The target is the N-terminal domain of a resolvase from Actinomycetes. The site is a patch where a helix lies beside a beta strand, offering hydrophobic side chains, exposed backbone and several charges. The binder is a nanobody.

Target sequence: MGLIHAWRMQRLVSDARTAFERGDLTFIAGFDIDTRRRVSMKQIRREIDLIINAVEPIGWECVSVEPFLASVKIDFLRQS

Starting nanobody: EVQLVESGGGLVQAGGSLRLSCVASGIIDKRSEMAWYRQPPGNERDWVATIWWGLTAYADSVKGRFTVSRDNAKNTLYLQMNSLEPEDTATYYCWDDERKIWGQGTLVTVSS

This is the structural model for those sequences.
Amino acid sequence: MGLIHAWRMQRLVSDARTAFERGDLTFIAGFDIDTRRRVSMKQIRREIDLIINAVEPIGWECVSVEPFLASVKIDFLRQS
Amino acid sequence: EVQLVESGGGLVQAGGSLRLSCVASGIIDKRSEMAWYRQPPGNERDWVATIWWGLTAYADSVKGRFTVSRDNAKNTLYLQMNSLEPEDTATYYCWDDERKIWGQGTLVTVSS
């Protein structure tokens, strides 16, 4: 199982769709990494790819993926 | 048809710094994983650092001393090497994981 459960992904997609329909120019997604548990970079990359692949088809383009404290921040811009 | 060309290697005293560059002849997609490897004389090629988007990872032997970065507008991958040690002596290679290609390498020699 990935770092994000199916119900969290459904909420993320719903939020991304709502932001897009509202006319937002940007959308920000992310997830926390539990620093008390060993999490491989491969698992982190897989979760990032899952989010990008779920959000971009709505009409977004991923433009940045950055560490932010104990989290990963994923920035999207509205596709032109 | 895309080529990677490393530069910036040379002779440096222990404790010194060097910045390596790897210029791609094609567009580097920030979604592509790129990496630095090094091959010490008479040894196998070892992983040094990786960059994917804004995420980086480092071999334990270089953590805190080396920094990988890239400038997508210039199609260039960088390796900033600080606090160099003789054990860092190697030919350094750039790797593009999407295209599965190596650069030609640039030699770094660290004298004691």

All structures and binding effects here are computed predictions, not experimental findings. Residues are numbered sequentially along each chain, without an antibody numbering scheme. Every mutation is in the nanobody, and each mutant is built on and compared with the reference, the best design so far.

What does W53S do? Trp53, in CDR2, lies against the target's helix at Ile52 and its strand from Cys62 to Val65.

Result: Predicted affinity is far lower, and no reliable bound structure emerges. Serine is probably much too small to cover the surface that the indole ring spans.

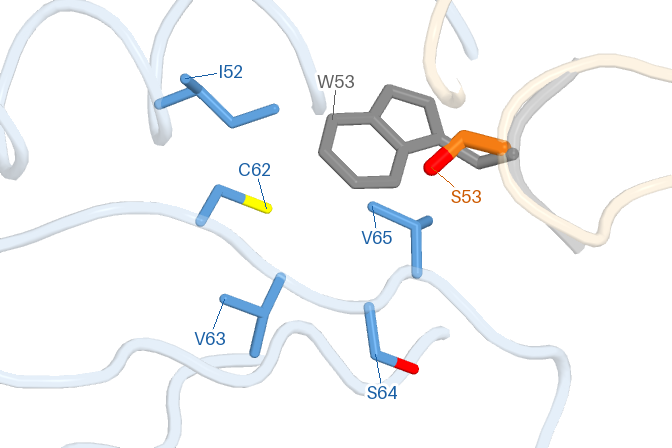
W53S laid onto the reference pose, with the old side chain gray, the new one orange, and target Ile52 and Cys62 to Val65 blue. Each close-up shows one of several predicted models, with close polar atoms joined by dashes; some don't hold up in repeat predictions, and the text doesn't count them.

How does L55W fare? Leu55, also in CDR2, rests on target Val65, Glu66 and Pro67.

Result: This mutant is a much poorer predicted binder, with no dependable placement on the target. A broad, rigid ring may not fit where leucine sits.

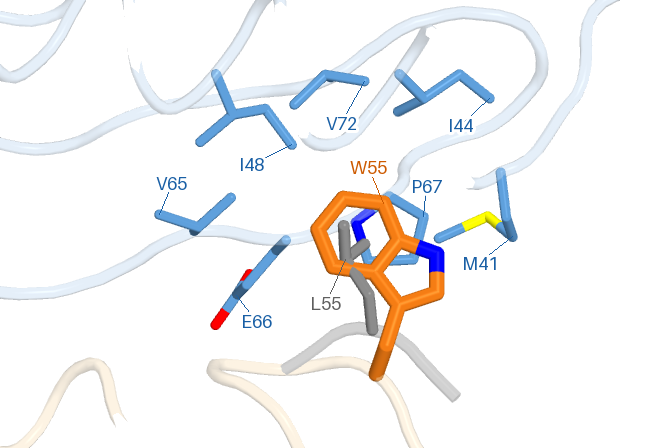
L55W among target residues including Val65, Glu66, Pro67 and Val72.

What happens when R31E reverses a charge in CDR1? Arg31 forms a salt bridge with Glu56 on the target's helix.

Result: The mutation is expected to hurt. Its new contacts are uncertain, but it likely replaces an attraction with repulsion between two carboxylates.

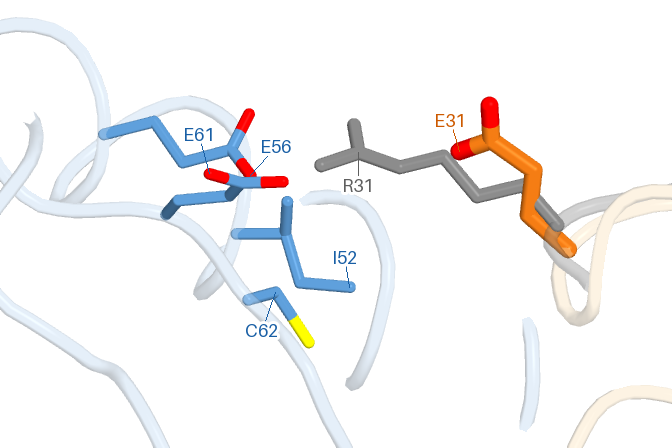
R31E beside target Ile52, Glu56, Glu61 and Cys62.

What about R31N, W53L and R99S together? Arg31 pairs with target Glu56 and Trp53 spans helix and strand, while Arg99 in CDR3 has no consistent partner.

Result: The mutant is predicted to bind far more weakly, and its position is unresolved. Losing both the charge and the large ring is a plausible cause, though the three effects cannot be separated.

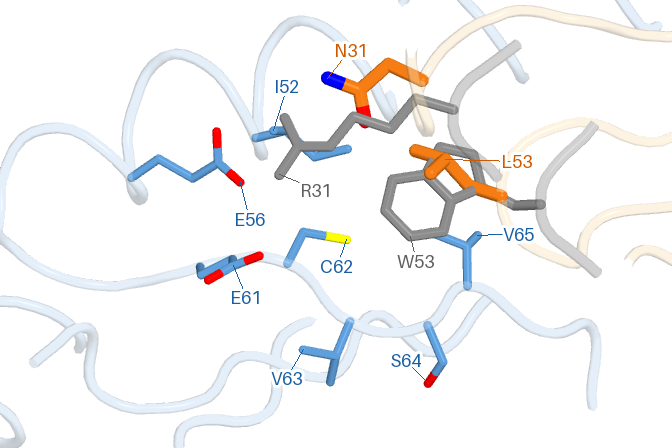
W53L and R31N near target Ile52, Glu56 and Glu61 to Val65.

How does E33L affect binding? Glu33, in CDR1, makes a salt bridge with target Arg45.

Result: The mutation is predicted to be tolerated, with no clear gain, so the reference keeps glutamate. Leu33 leans against the same arginine, and contact with its aliphatic stem may make up for the lost charge pair.

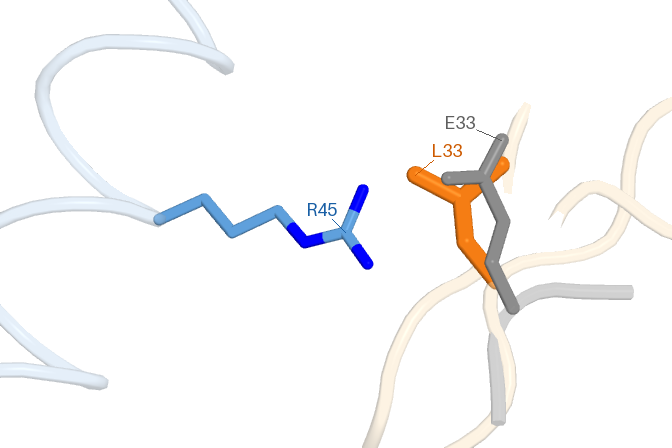
E33L next to target Arg45.

What comes of combining R31L, W53Y and L55M? The original residues supply, respectively, the bridge to target Glu56, the ring across helix and strand, and contact with target Val65 to Pro67.

Result: Predicted affinity is much lower, and the model cannot settle on a complex. Tyrosine and methionine are fairly conservative replacements, whereas leucine removes a charge, but no single mutation can be blamed.

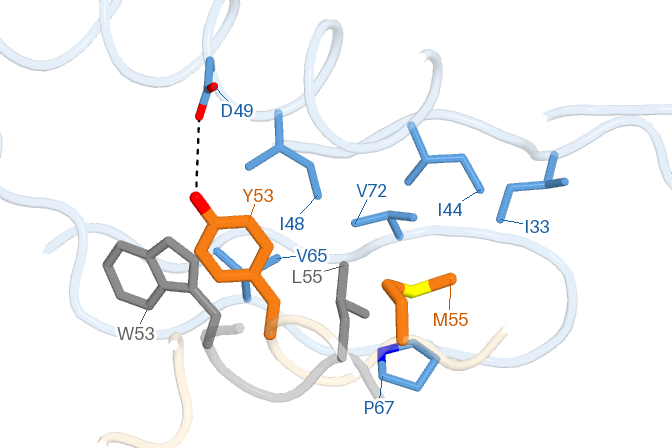
W53Y and L55M with target residues including Ile48, Val65, Pro67 and Val72.

Where do R31W, W52D and W53H lead? Beyond Arg31's salt bridge and Trp53's broad contact, this set alters Trp52, which sits against Arg45, Ile48 and Asp49 of the target's helix.

Result: The combination is predicted to be severely damaging, leaving no trustworthy pose. It may strip away too much hydrophobic surface while bringing a negative charge near target Asp49.

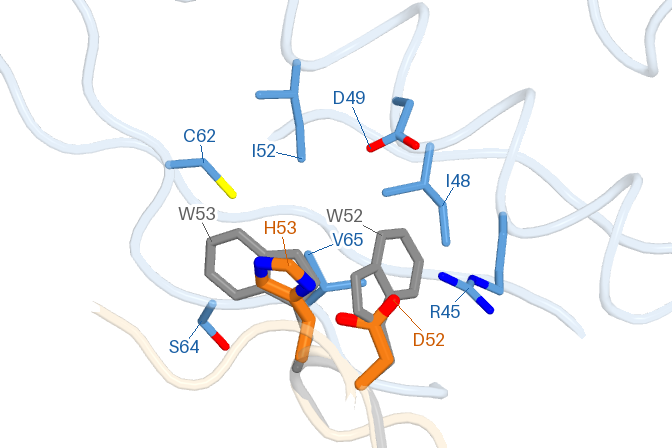
W53H and W52D laid onto the reference pose, near target Arg45, Ile48, Asp49 and Ile52.

What does a side chain at position 54 do, as in G54T? Gly54 makes a backbone-to-backbone hydrogen bond with target Val65.

Result: Binding is predicted to be far weaker, and the geometry is uncertain. Threonine branches right beside the backbone, which may disturb the close approach that this hydrogen bond needs.

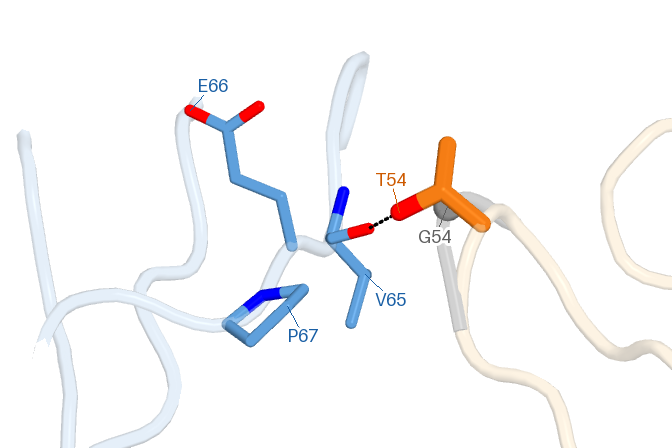
G54T alongside target Val65, Glu66 and Pro67.

And G54S, at the same glycine facing target Val65?

Result: Predicted affinity is about unchanged, and the reference stays. Ser54 keeps the backbone bond and touches target Glu66. Nearby, Leu55 picks up target Met41 while Trp53 loses target Ile52. There is evidently room for a side chain, which points to threonine's extra methyl as the likely problem.

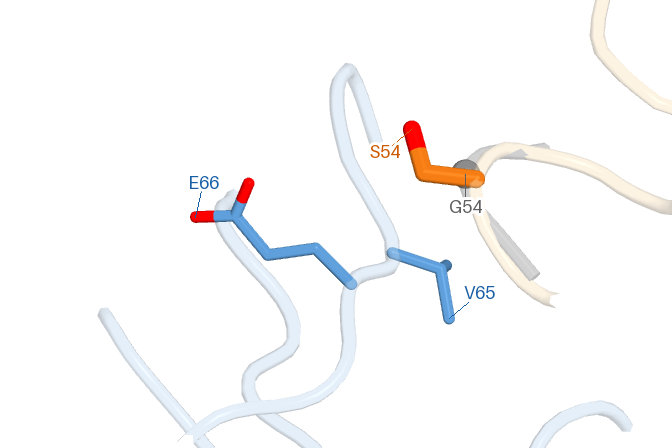
G54S alongside target Val65 and Glu66.

How do K30G, W53D and G54R act together? Lys30 hydrogen-bonds to the backbone of target Val63, Trp53 covers that stretch of strand, and Gly54 bonds to target Val65.

Result: This is a far poorer predicted binder, without a convincing bound arrangement. Aspartate on a largely hydrophobic patch could be enough to explain it, so we learn little about the other two mutations.

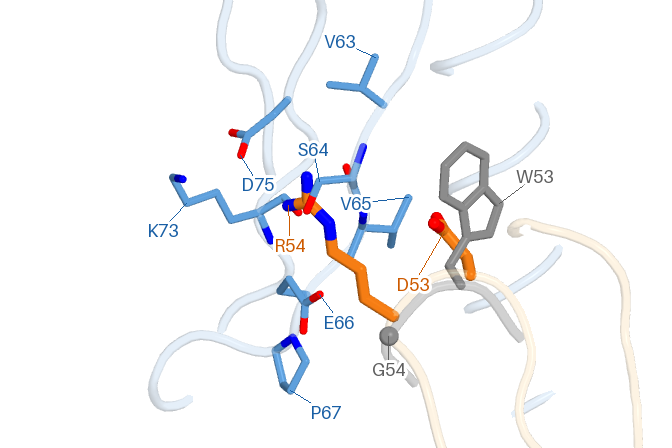
W53D and G54R laid onto the reference pose, with target Val63 to Pro67, Lys73 and Asp75.

What follows from D29S, G54K and L55M? Asp29 has no lasting target contact, Gly54 bonds to target Val65, and Leu55 rests on target Val65 to Pro67.

Result: Predicted affinity is higher, and this mutant becomes the reference. Lys54 keeps the backbone bond, lies along target Glu66 and forms a salt bridge with it. Met55 retains leucine's contacts and also reaches target Val72, while Ser29 stays unengaged. The two flexible, unbranched side chains probably suit the strand, though neither is tested alone.

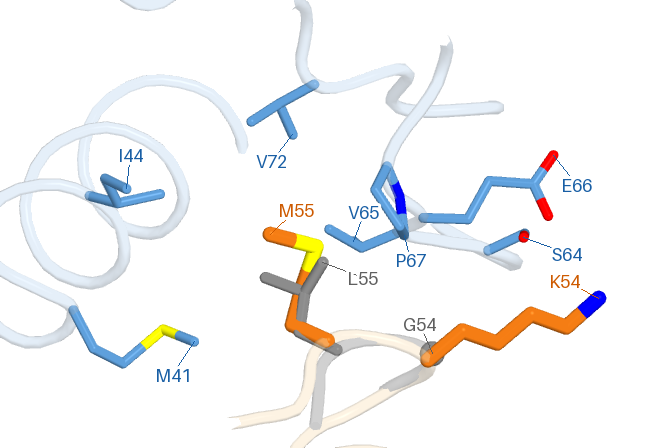
L55M and G54K with target residues including Val65, Glu66, Pro67 and Val72.

What does W53R do in this new reference? Here Trp53 covers target Cys62 to Val65.

Result: The mutation is expected to hurt badly, and the nanobody can no longer be placed reliably. Arginine is long, but its charged tip is probably a poor substitute for a wide aromatic face.

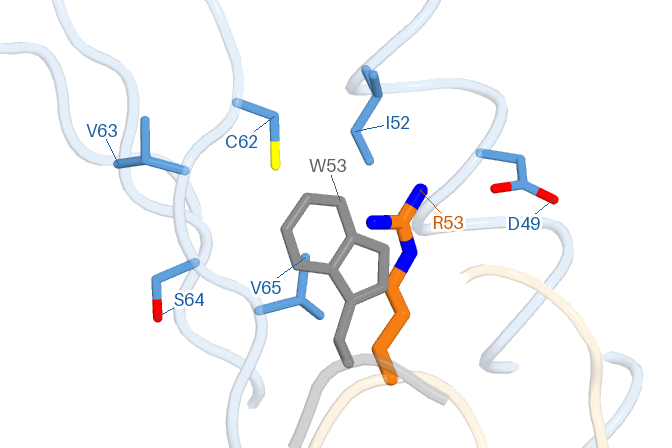
W53R near target Asp49, Ile52 and Cys62 to Val65.

How about R31F? Arg31 now hydrogen-bonds to the backbone of target Cys62 as well as pairing with target Glu56.

Result: The mutant is predicted to bind much more weakly. No clear pose is available, but phenylalanine can make neither polar interaction, which likely accounts for the loss.

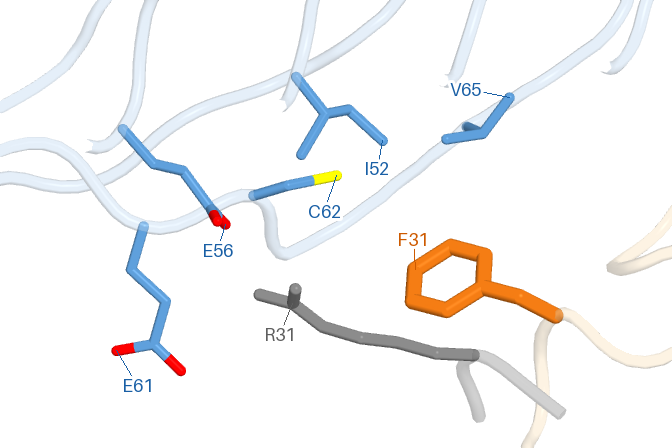
R31F near target Ile52, Glu56, Glu61 and Cys62.

What is the effect of R31T, K54L and T56V? Arg31 and Lys54 pair with target Glu56 and Glu66 respectively, and Thr56 only grazes target Met41.

Result: Predicted affinity is far lower, with the binding mode left in doubt. Removing two salt bridges at once is a reasonable explanation, and valine's share is unknown.

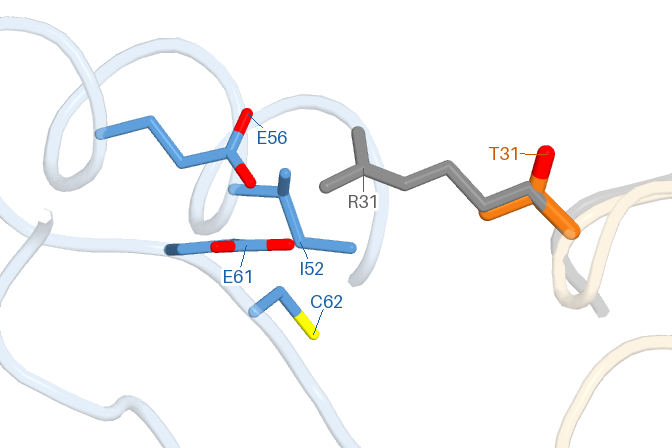
R31T laid onto the reference pose, beside target Ile52, Glu56, Glu61 and Cys62.

What happens with A57W? The small Ala57, in CDR2, touches Met41 on the target's helix.

Result: The mutation is predicted to be advantageous and joins the reference. Trp57 contacts target Met41 and Ile44, and the nanobody's Thr50 now meets that methionine too. The ring seems to cover hydrophobic surface that alanine cannot reach.

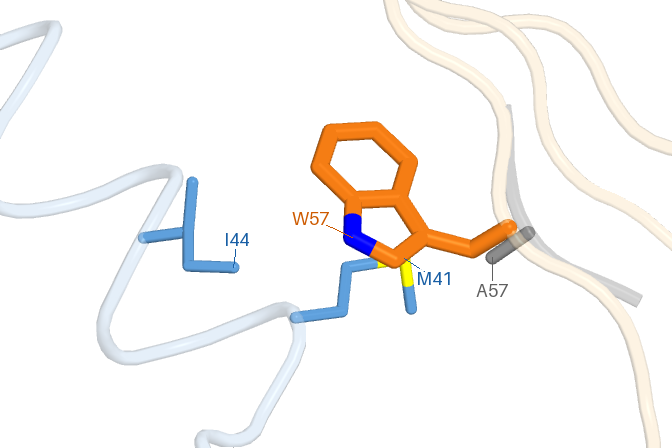
A57W with target Met41 and Ile44.

How does a smaller aromatic ring fare in W52F? Trp52 sits against target Arg45, Ile48 and Asp49.

Result: This mutant is predicted to bind more tightly and takes over as the reference. Phe52 keeps target Arg45 and Ile48 but no longer touches Asp49. It may fit the helix more comfortably, although the contacts alone do not explain the gain.

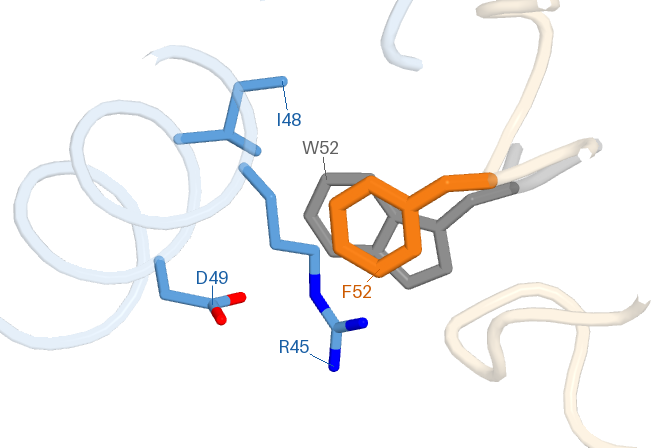
W52F with target Arg45, Ile48 and Asp49.

What does R99L bring? Arg99, in CDR3, has no stable contact with the target.

Result: Predicted affinity holds about level, and the mutation is not kept. Leu99 finds no partner either, which may be why it matters little. Elsewhere, the nanobody's Trp47 gains contact with target Met41, and its Trp53 loses contact with target Ile52.

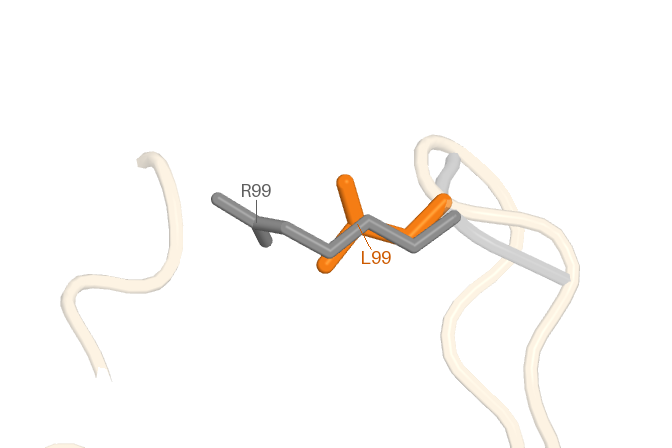
R99L, with no target residue close enough to draw.

What about K30I? In the current reference, Lys30 only brushes target Cys62 and Val63.

Result: The swap is predicted to be tolerated, but the reference is unchanged. Ile30 lightly touches target Val63, and the nanobody's Trp47 again meets target Met41. Position 30 appears peripheral in this design.

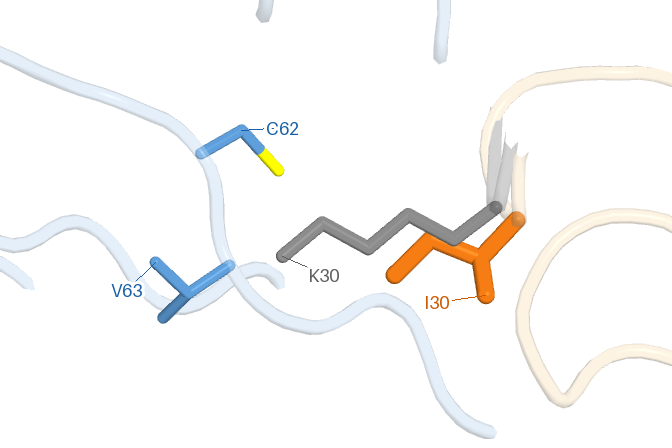
K30I beside target Cys62 and Val63.

How does E98I turn out? Glu98 is another CDR3 residue without a regular target partner.

Result: The mutant is a comparable predicted binder and is not adopted. Ile98 makes no lasting contact. In CDR1, Lys30 gains a salt bridge to target Glu61 and a hydrogen bond to the backbone of target Cys62. Arg31 loses its own bond to that backbone and gains a bridge to target Asp49. These rearrangements bring no clear predicted benefit.

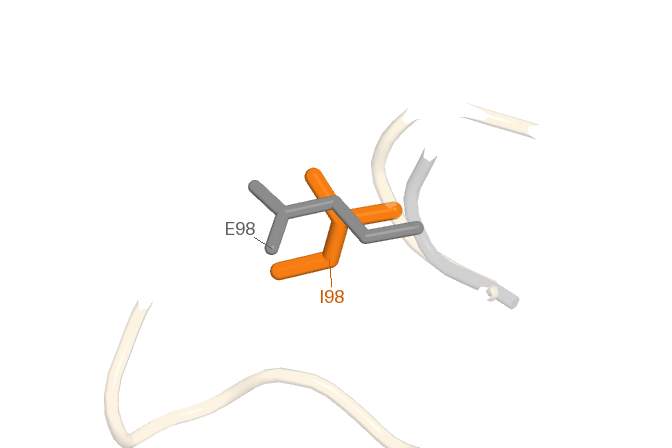
E98I, with no target residue near enough to show.

The best design overall is the reference established by W52F. It carries D29S, W52F, G54K, L55M and A57W, is a far better predicted binder than the start, and has a confidently modelled interface.

Final nanobody: EVQLVESGGGLVQAGGSLRLSCVASGIISKRSEMAWYRQPPGNERDWVATIFWKMTWYADSVKGRFTVSRDNAKNTLYLQMNSLEPEDTATYYCWDDERKIWGQGTLVTVSS

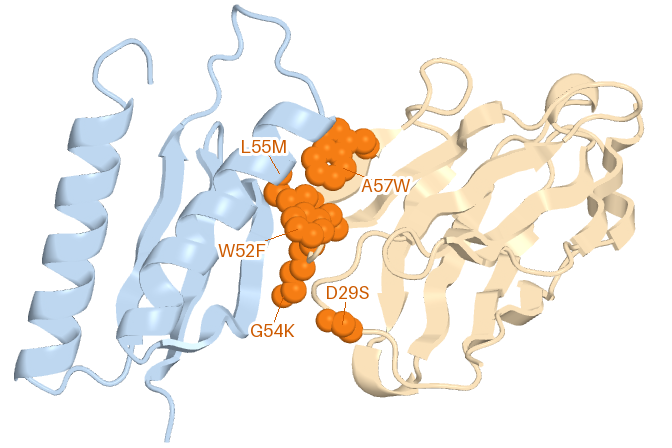
The final complex, with the target pale blue, the nanobody pale orange and the side chains that differ from the start as orange spheres.

The predictions favor an interface built around CDR2. Tryptophan at 53 spans target Ile52 and the strand, phenylalanine at 52 meets target Arg45 and Ile48, and tryptophan at 57 covers target Met41 and Ile44, with Thr50 alongside. On the strand, they favor lysine at 54 together with methionine at 55, preserving the backbone bond to target Val65 while reaching target Glu66 and Val72.

In CDR1, the predictions favor arginine at 31, opposite target Glu56. Position 33 accepts glutamate or leucine against target Arg45, and positions 30, 98 and 99 tolerate the single hydrophobic swaps tried. The changes to avoid, by these predictions, are replacing Arg31 or Trp53, putting beta-branched threonine at 54, and putting a ring as bulky as tryptophan at 55.